Side-chain swaps in an antibody against a SecA-related protein

A methionine, the target's very first residue, lay against both chains of the starting antibody Fv, beside a largely helical surface of hydrophobic and charged side chains. The target was a predicted metal-binding protein from Enterobacteriaceae, related to the C-terminal domain of SecA. All structures, and all verdicts on whether binding rose, fell or held, were computed rather than measured.

Target sequence: MKTGPLTESELEWLDETIAKYATDASIIDVSELDGMLTAVLSSPLEIEPAEWMFAVWGGAEHVPHWATDRERDRFVNLTLQHMSDIADRLNDYPISLNRCMAPAKKKIRS

Starting antibody: VH: EVKLEESGGGLVQPGGSMKLSCAASGFKFSWWASDWVRQSPEKGLEWVAEIKNSYLGYATNYAESVKGRFTISRDDSRSVVYLQMNNLKPEDTGIYYCTGNLFKYWGQGTTLTVSS VL: DIVLTQSPASLAVSLGQRATISCRASESLDPDEASWLNWFQQKAGQPPKFLIYAASNLQSGVPARFSGSGSGTDFSLIIHPVEEDDTAVYFCQQTASNRPTFGGGTKLEIK

A model of the two together, with the target as the first chain:
Amino acid sequence: MKTGPLTESELEWLDETIAKYATDASIIDVSELDGMLTAVLSSPLEIEPAEWMFAVWGGAEHVPHWATDRERDRFVNLTLQHMSDIADRLNDYPISLNRCMAPAKKKIRS
Amino acid sequence: EVKLEESGGGLVQPGGSMKLSCAASGFKFSWWASDWVRQSPEKGLEWVAEIKNSYLGYATNYAESVKGRFTISRDDSRSVVYLQMNNLKPEDTGIYYCTGNLFKYWGQGTTLTVSS
Amino acid sequence: DIVLTQSPASLAVSLGQRATISCRASESLDPDEASWLNWFQQKAGQPPKFLIYAASNLQSGVPARFSGSGSGTDFSLIIHPVEEDDTAVYFCQQTASNRPTFGGGTKLEIK
């Protein structure tokens, strides 16, 4: 779709979708997603989407029963787009990334 | 530099088979779904097939006009997507584009001609 | 499949003026409050070039004189001011379904 940062409404949608399907095993908000994506990108090993996207939910057995294929695909695509933006920032501004990834006071950055 | 390079096009008789390949570089190929899109003067741009990433189980979708005849596949270790085309018809004639990153990146295309 | 109807089929616009290209969908493209409509530019002998996503968002590197608008079933691509480099065929595309479709194209000529 795009290569730039997610819009505020796209980040809010991700945050709400994580909350909608969260369990005791999963991440719970977009702030934890940011932390996980940063850790994956900082790994010396290249980690494929199949490995870390299941970890979003706490394992393959905790993957949501998505309401629609479109909802599932949107979550995957926005997460990958967000990860690409984090990767660009890590290459350009490694120290500044922590401030950009801090959770917004309303669950997302504003 | 992002690059998508299609190969395998050519002239084939109706009822024949052909396999297209597309080599990708310069972006995270394995992260994204990949799609084939074809173009002809008669039909314009026509989406052909999609294959999703490994997290989505490499699930596939096909245009109704090619379903049952075409098979999309990918090899993430080699950053290649394939299109196996069987029982080809004259209406399959066109330029076939490989695309990546949700239609953001396009190759130059490879031409398929299905004619007696 | 969702049908996209573009109009006009071709138009000629004077340098520096406004070009408006319409795309109408056979059903709404707004699942989840996002408009799943893209715009592409194709110059002769080249593959399509990604211009606009989600109806109104410019792809990186696309000049600000391109803009997109619309929702539901009615969408527009606006080029203002038109420059000579804008001579091309423009296509809309929907990705609201799992079977993307394209409009028939609109040929823009300068002068």
């Amino acid at each position: 779709m795009k290569t730039g940062p997610l819009t505020e409404s796209e980040l809010e949608w991700l945050d709400e979708t994580i909350a909608k399907y969260a369990t005791d095993a999963s991440i719970i908000d977009v702030s934890e997603l940011d932390g996980m994506l940063t850790a994956v990108l900082s790994s010396p090993l290249e980690i494929e989407p199949a490995e870390w996207m299941f970890a979003v939910w706490g394992g393959a057995e905790h993957v949501p029963h998505w309401a629609t294929d479109r909802e599932r695909d949107r979550f995957v695509n926005l997460t990958l787009q967000h990860m690409s933006d984090i990767a660009d920032r890590l290459n350009d501004y490694p120290i500044s990334l922590n401030r950009c990834m801090a959770p917004a006071k309303k669950k997302i950055r504003s | 530099e992002v690059k998508l390079e299609e190969s395998g096009g050519g002239l084939v008789q109706p009822g024949g088979s052909m396999k297209l390949s597309c080599a990708a570089s310069g972006f995270k190929f394995s992260w994204w779904a990949s799609d084939w899109v074809r173009q002809s003067p008669e039909k314009g741009l026509e989406w052909v097939a999609e294959i999703k990433n490994s997290y989505l189980g490499y699930a596939t979708n096909y245009a109704e006009s090619v379903k049952g005849r075409f098979t999309i596949s990918r090899d993430d270790s080699r950053s290649v997507v394939y299109l196996q085309m069987n029982n080809l018809k004259p209406e399959d004639t066109g330029i076939y584009y490989c695309t990546g990153n949700l239609f953001k990146y396009w190759g130059q295309g490879t031409t398929l001609t299905v004619s007696s | 499949d969702i049908v996209l109807t573009q109009s006009p089929a071709s138009l000629a616009v004077s340098l520096g003026q406004r070009a408006t290209i319409s795309c109408r969908a056979s059903e709404s493209l707004d699942p989840d409050e996002a408009s799943w409509l893209n715009w592409f530019q194709q110059k002769a002998g080249q593959p399509p070039k990604f211009l606009i996503y989600a109806a109104s968002n410019l792809q990186s590197g696309v000049p600000a004189r391109f803009s997109g608008s619309g929702s539901g079933t009615d969408f527009s691509l606006i080029i203002h001011p038109v420059e000579e480099d804008d001579t091309a065929v423009y296509f809309c595309q929907q990705t609201a379904s799992n079977r993307p479709t394209f409009g028939g194209g609109t040929k823009l000529e300068i002068k």

H: and L: mark heavy- and light-chain residues, numbered sequentially along each chain; unprefixed residues are the target's. Each mutant was built on and compared with the running best, initially the starting antibody.

1. The first mutant was H:W31M/L:N38V. H:Trp31 in CDR-H1 rested on Pro49, Leu80, Met83 and Ser84, while L:Asn38 in CDR-L1 grazed Met1. The predicted effect was to reduce binding. No reliable pose emerged. A flexible methionine may cover this hydrophobic patch less well than a broad indole, though neither swap was tested alone.

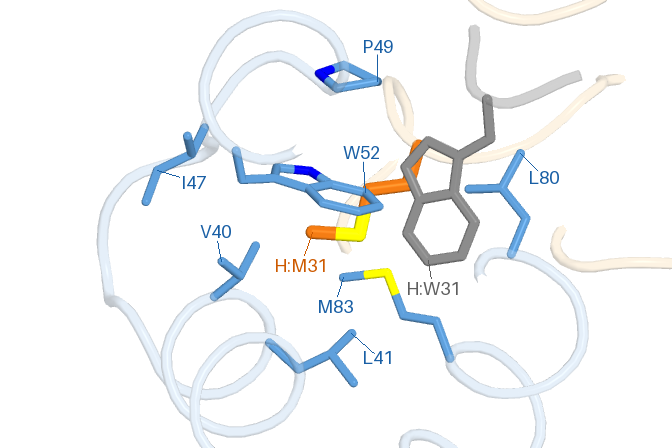
H:W31M near Pro49, Leu80 and Met83, with the old side chain gray, the new one orange and target residues blue. The close-ups each come from a single predicted structure, whose polar contacts are dashed; the description keeps to bonds found in a majority of the models.

2. In H:Y55P/H:L102V, the CDR-H2 tyrosine had nestled among Pro49, Ala50, Met53, Phe54 and Val76 and hydrogen-bonded to Trp57; the CDR-H3 leucine had touched Met1 and Asn77. This binder was expected to bind less avidly. Its placement was uncertain. Both replacements were smaller, probably sacrificing hydrophobic contact, and proline also restricts the backbone.

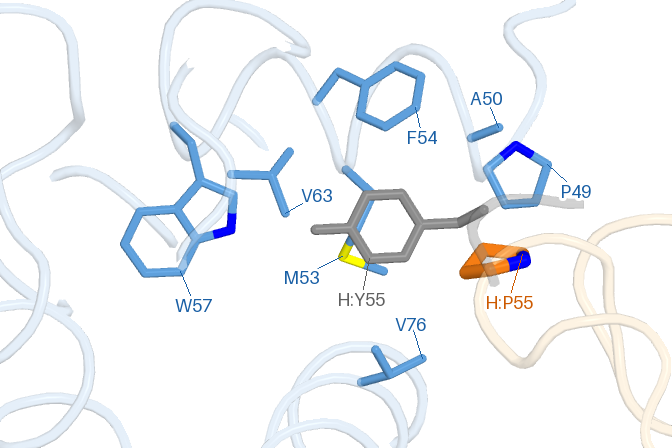
H:Y55P beside Pro49, Met53, Phe54 and Trp57.

3. H:Y55T/L:D32Q changed the same tyrosine and a CDR-L1 aspartate that brushed Arg70. The pair rendered the binder less potent in the prediction, with no dependable pose. Threonine retains a hydroxyl but lacks the ring's reach, and glutamine removed a negative charge near an arginine; either could have mattered.

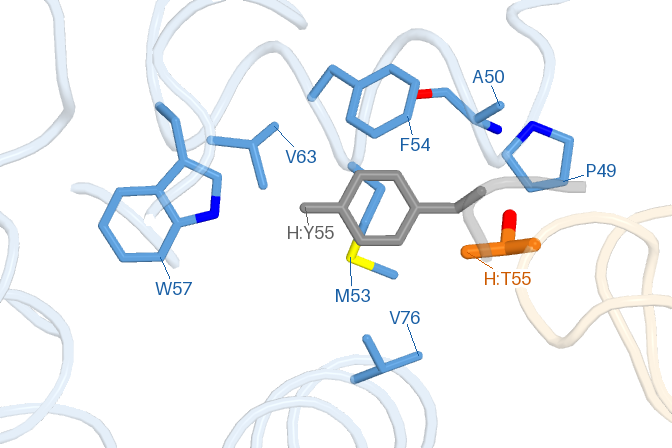
H:Y55T beside Met53, Phe54, Trp57 and Val76.

4. H:G57N/H:K104Q altered a CDR-H2 glycine with no steady target contact and a CDR-H3 lysine lying against Thr3. Engineered into the running best, the swaps tightened predicted binding, and both were kept. H:Asn57 made no lasting contact and H:Gln104 only skimmed Met1, Lys2 and Thr3, while H:Lys28 gained a salt bridge to Glu46. Removing a positive charge near Lys2 may have helped.

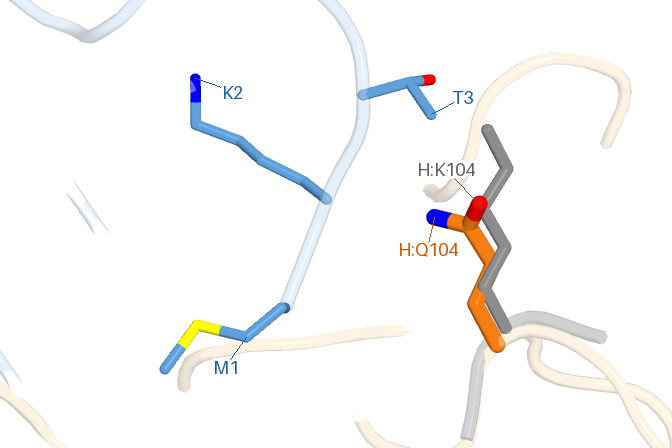
H:K104Q beside Met1, Lys2 and Thr3.

5. Next came H:S54D/L:P31K/L:Q59N. H:Ser54 in CDR-H2 grazed Ala50, L:Pro31 in CDR-L1 leaned on Arg70, and L:Gln59 in CDR-L2 brushed Met1 through Thr3. Computed binding improved, and all three were carried forward. H:Asp54 settled against Ala50 and hydrogen-bonded to its backbone, a plausible source of the gain. L:Lys31 still met Arg70, and L:Asn59 remained peripheral. Elsewhere, H:Gln104 closed onto Thr3 and L:Thr95 formed a backbone hydrogen bond with Arg70.

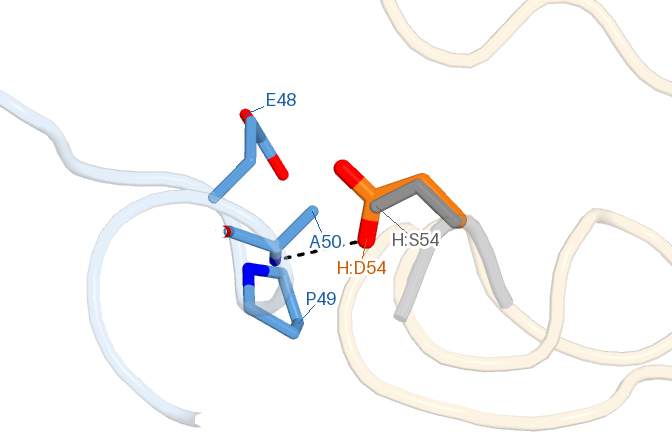
H:S54D beside Glu48, Pro49 and Ala50.

6. H:N101L/H:L102S changed CDR-H3 neighbors: the asparagine lightly touched Met1 and Thr3, and the leucine lay against Met1 and Asn77. The mutant was expected to bind far less avidly and could not be placed reliably. Serine offers methionine little nonpolar surface, and a leucine one position earlier apparently could not compensate.

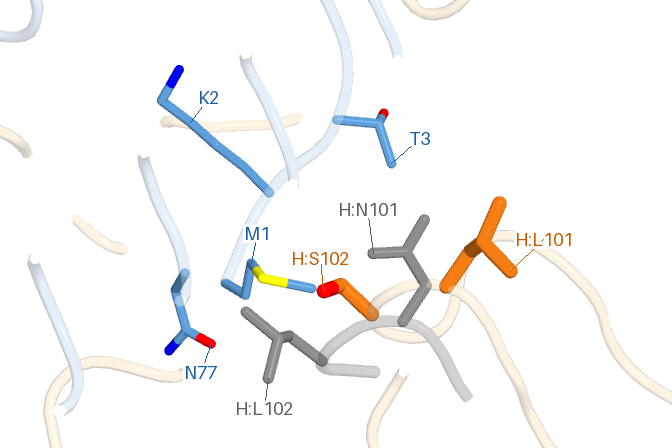
H:N101L/H:L102S near Met1, Thr3 and Asn77.

7. H:Q104K/L:W36Y restored lysine where glutamine met Thr3 and replaced the CDR-L1 tryptophan resting on Arg74. The swaps made the binder much less potent in the model, leaving its pose unresolved. A smaller ring may support arginine less well than tryptophan does, and the returning positive charge may also have hurt.

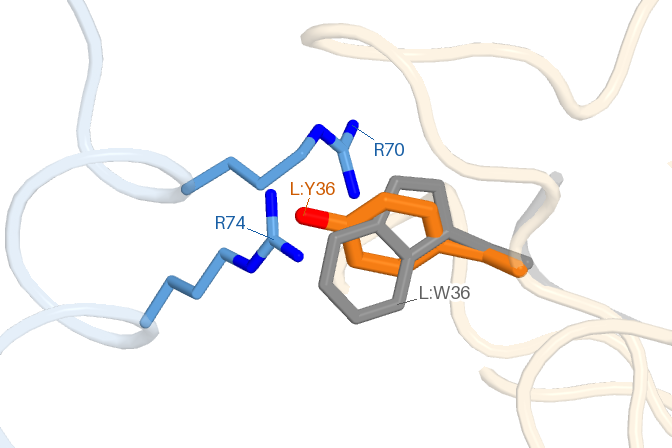
L:W36Y near Arg70 and Arg74, with the variant laid onto the earlier design's pose.

8. In H:L102F/L:D32E/L:N57S, the leucine had contacted Met1 and Asn77, and the CDR-L2 asparagine had grazed Thr7. L:Asp32 by now lay against Arg70, salt-bridging it, and had a backbone hydrogen bond with Arg74. The combination greatly loosened predicted binding and gave no trustworthy pose. Phenylalanine and glutamate preserve chemical character but add size, so fit may have been the problem.

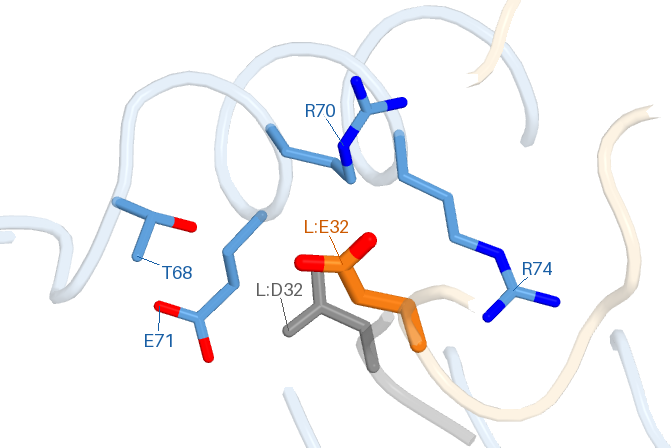
L:D32E near Arg70, Glu71 and Arg74.

9. H:Y105S/L:K31D replaced a CDR-H3 tyrosine just touching Thr3 and the lysine against Arg70. The modelled effect was a large drop in binding. L:Asp31 did form a salt bridge to Arg70, but L:Asp32 lost its close fit there and its bond with Arg74. H:Ser105 made no steady contact, H:Gln104 left Thr3, and H:Asp54 and H:Asp76 came near the like-charged Glu48. These costs seemingly outweighed the new ion pair.

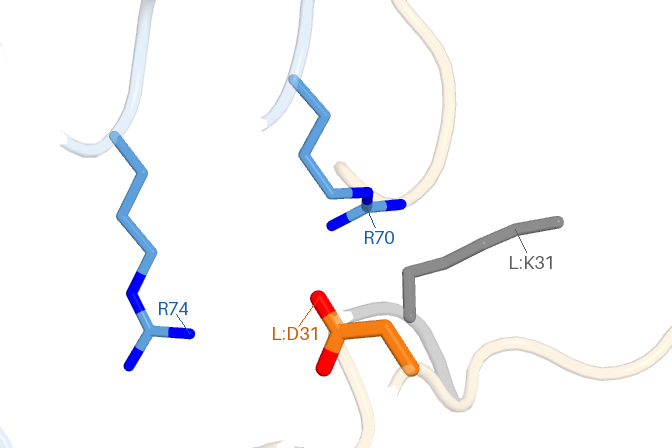
L:K31D beside Arg70 and Arg74.

10. L:K31Y/L:T95S changed the same lysine against Arg70 and the CDR-L3 threonine that had a backbone hydrogen bond with that arginine. This binder was expected to bind more avidly and became the running best. L:Tyr31 lay against Arg70, although L:Ser95 made no steady contact and L:Asp32 no longer pressed on the arginine. An aromatic face suits a guanidinium group and avoids lysine's repulsion, which may explain the gain.

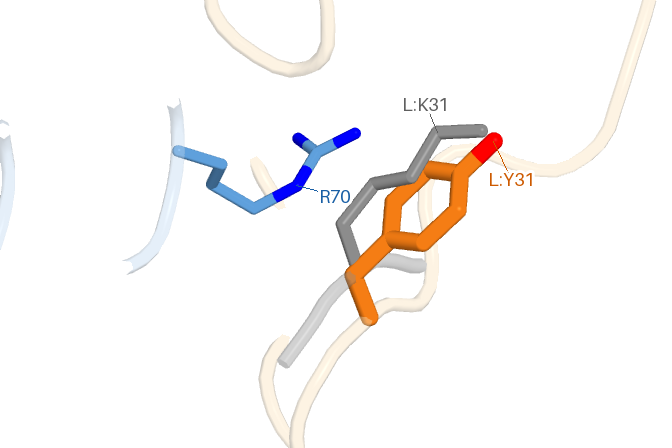
L:K31Y beside Arg70.

11. H:L102E/L:S60D put acids in place of the leucine on Met1 and Asn77 and a CDR-L2 serine skimming Thr3. The pair rendered the binder far less potent by prediction. Yet H:Glu102 kept both neighbors and hydrogen-bonded to Asn77, and L:Asp60 hydrogen-bonded to Thr3. The contacts alone did not explain the loss; stripping water from the carboxylates may have cost more than the bonds repaid.

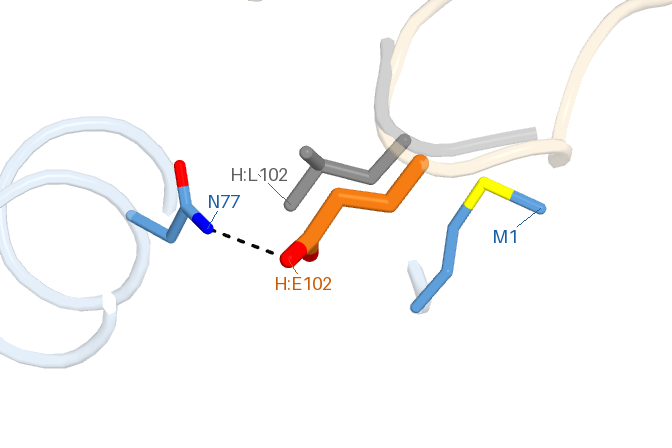
H:L102E beside Met1 and Asn77.

12. H:Y55L/H:F103W replaced the tyrosine among Pro49, Ala50, Met53, Phe54 and Val76, and a CDR-H3 phenylalanine brushing Met1. The swaps sharply loosened computed binding. H:Leu55 no longer reached Ala50 or Phe54, and H:Trp103 found no steady partner. The pose shifted, creating contacts including one from H:Trp31 to Leu41 but breaking the salt bridge from H:Lys52 to Asp73. Hydrophobicity alone seemed insufficient at H:55, though the bulkier tryptophan could also have moved the binder.

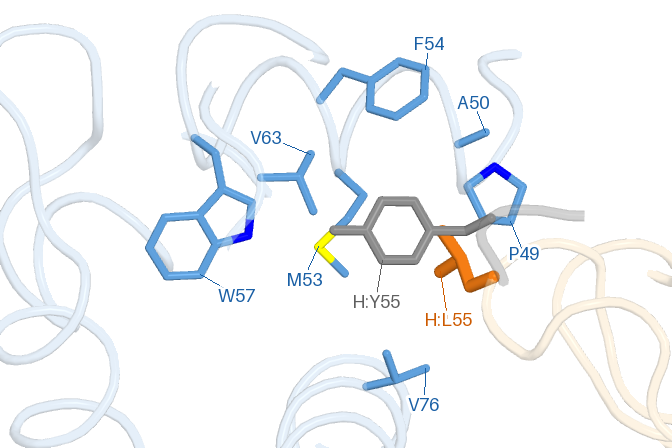
H:Y55L beside Pro49, Met53, Phe54 and Val76.

13. L:Y31R/L:Y53I exchanged the tyrosine on Arg70 and a framework tyrosine on Lys2. The predicted result was much weaker binding. L:Arg31 stayed against Arg70 and L:Ile53 met Met1 instead of Lys2. L:Ser95 gained a backbone hydrogen bond with Arg70, but L:Trp36 lost Arg74. Aromatic contact with three positive side chains had gone, a likely cause.

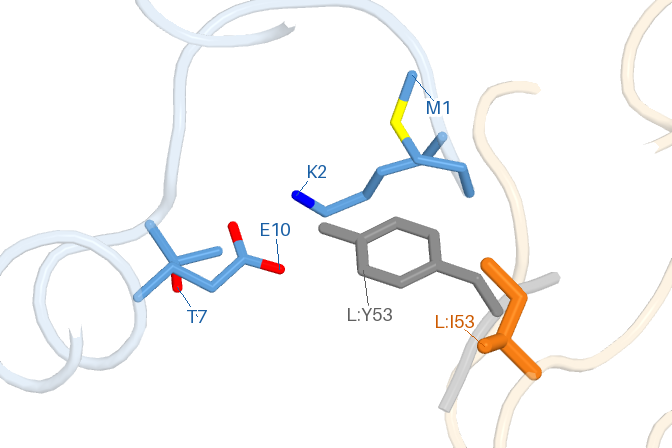
L:Y53I near Met1 and Lys2.

14. H:Y55F/L:Y31K removed the hydroxyl from the tyrosine lodged between Pro49, Met53 and their neighbors, and put lysine back where tyrosine met Arg70. The mutant was expected to bind far less avidly, and no credible pose was found. Reversing one of mutant 10's swaps may have contributed. The hydroxyl might matter too, although its early bond to Trp57 was absent from the running best.

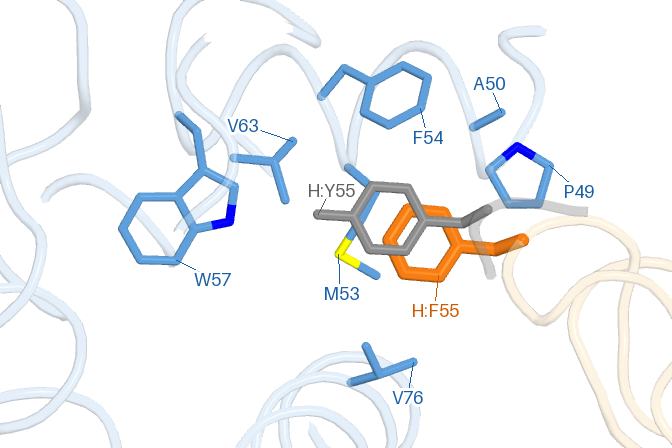
H:Y55F beside Met53, Phe54 and Trp57.

15. H:D54N/H:Q104K changed the aspartate bonded to the Ala50 backbone and the glutamine on Thr3. Together they left the binder much less potent in the model, with an uncertain pose. Asparagine generally accepts hydrogen bonds more weakly than aspartate. H:Lys104 had also featured in mutant 7's decline, again with another swap, so its share remained unknown.

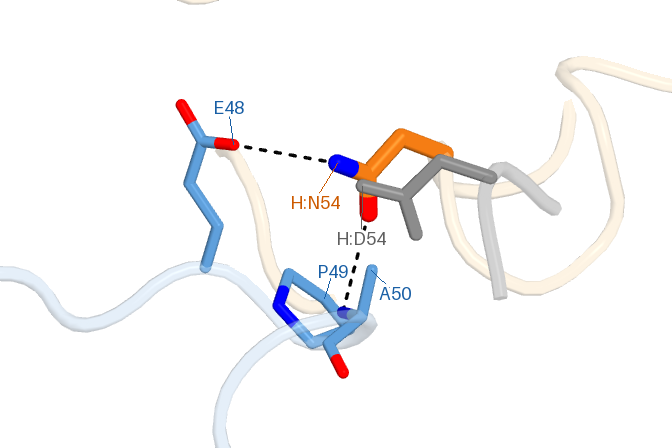
H:D54N beside Glu48, Pro49 and Ala50.

16. H:F103R/L:S95L replaced the phenylalanine brushing Met1 and a serine without steady target contact. The swaps roughly preserved predicted binding and were not adopted. H:Arg103 made no lasting contact and L:Leu95 only grazed Arg70. Both positions probably tolerated such different chemistry because they contributed little to the interface.

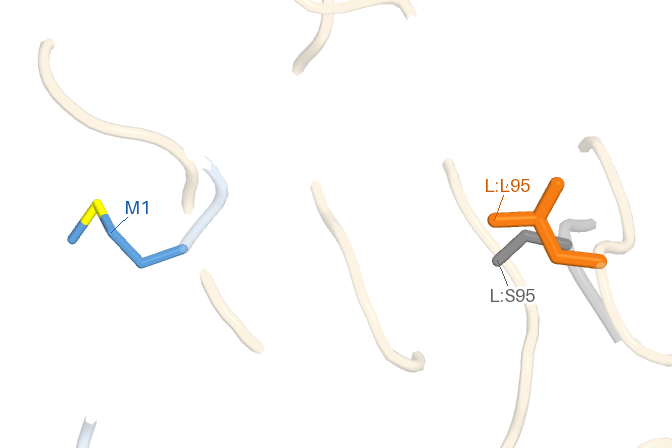
L:S95L, with the target's Met1 drawn.

The best design overall was mutant 10, carrying H:S54D/H:G57N/H:K104Q and L:P31Y/L:Q59N/L:T95S. It had a confidently modelled interface and was predicted to bind far better than the start.

Final antibody: VH: EVKLEESGGGLVQPGGSMKLSCAASGFKFSWWASDWVRQSPEKGLEWVAEIKNDYLNYATNYAESVKGRFTISRDDSRSVVYLQMNNLKPEDTGIYYCTGNLFQYWGQGTTLTVSS VL: DIVLTQSPASLAVSLGQRATISCRASESLDYDEASWLNWFQQKAGQPPKFLIYAASNLNSGVPARFSGSGSGTDFSLIIHPVEEDDTAVYFCQQSASNRPTFGGGTKLEIK

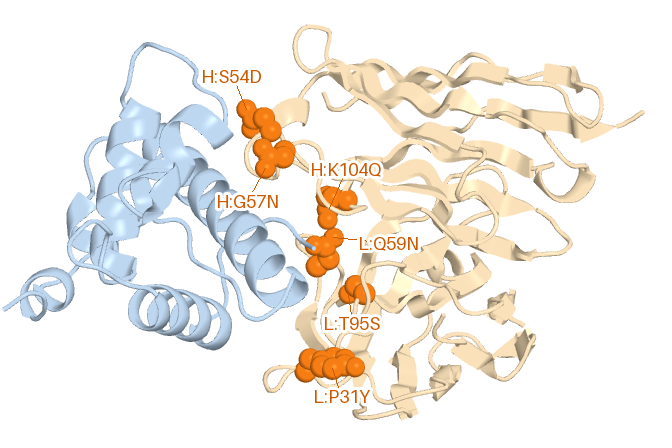
The whole final complex, with the target pale blue, the binder pale orange and side chains that differ from the start as orange spheres.

Every mutant combined swaps, so preferences at single positions remained inferences. The predictions favored large aromatics on the hydrophobic helical surface: tyrosine at H:55 against Pro49, Met53, Phe54 and Val76, and tryptophans at H:31 and H:32 around Leu80. They also favored rings against positive side chains, with L:Tyr31 on Arg70, L:Trp36 on Arg74 and L:Tyr53 on Lys2. Near the N-terminus, they preferred leucine at H:102 against Met1 and neutral glutamine at H:104 against Thr3. Polar anchors completed the modelled interface: H:Asp54 to the Ala50 backbone, H:Lys52 to Asp73, H:Lys28 to Glu46, H:Ser30 to Glu48 and L:Ala96 to Arg70.

The predictions argued against shrinking the contacting aromatics, changing the size or polarity of H:Leu102, or placing a charge at L:31 or lysine at H:104. They also cautioned against adding an acid merely for one more salt bridge or hydrogen bond, since mutants that gained such bonds could still fare far worse.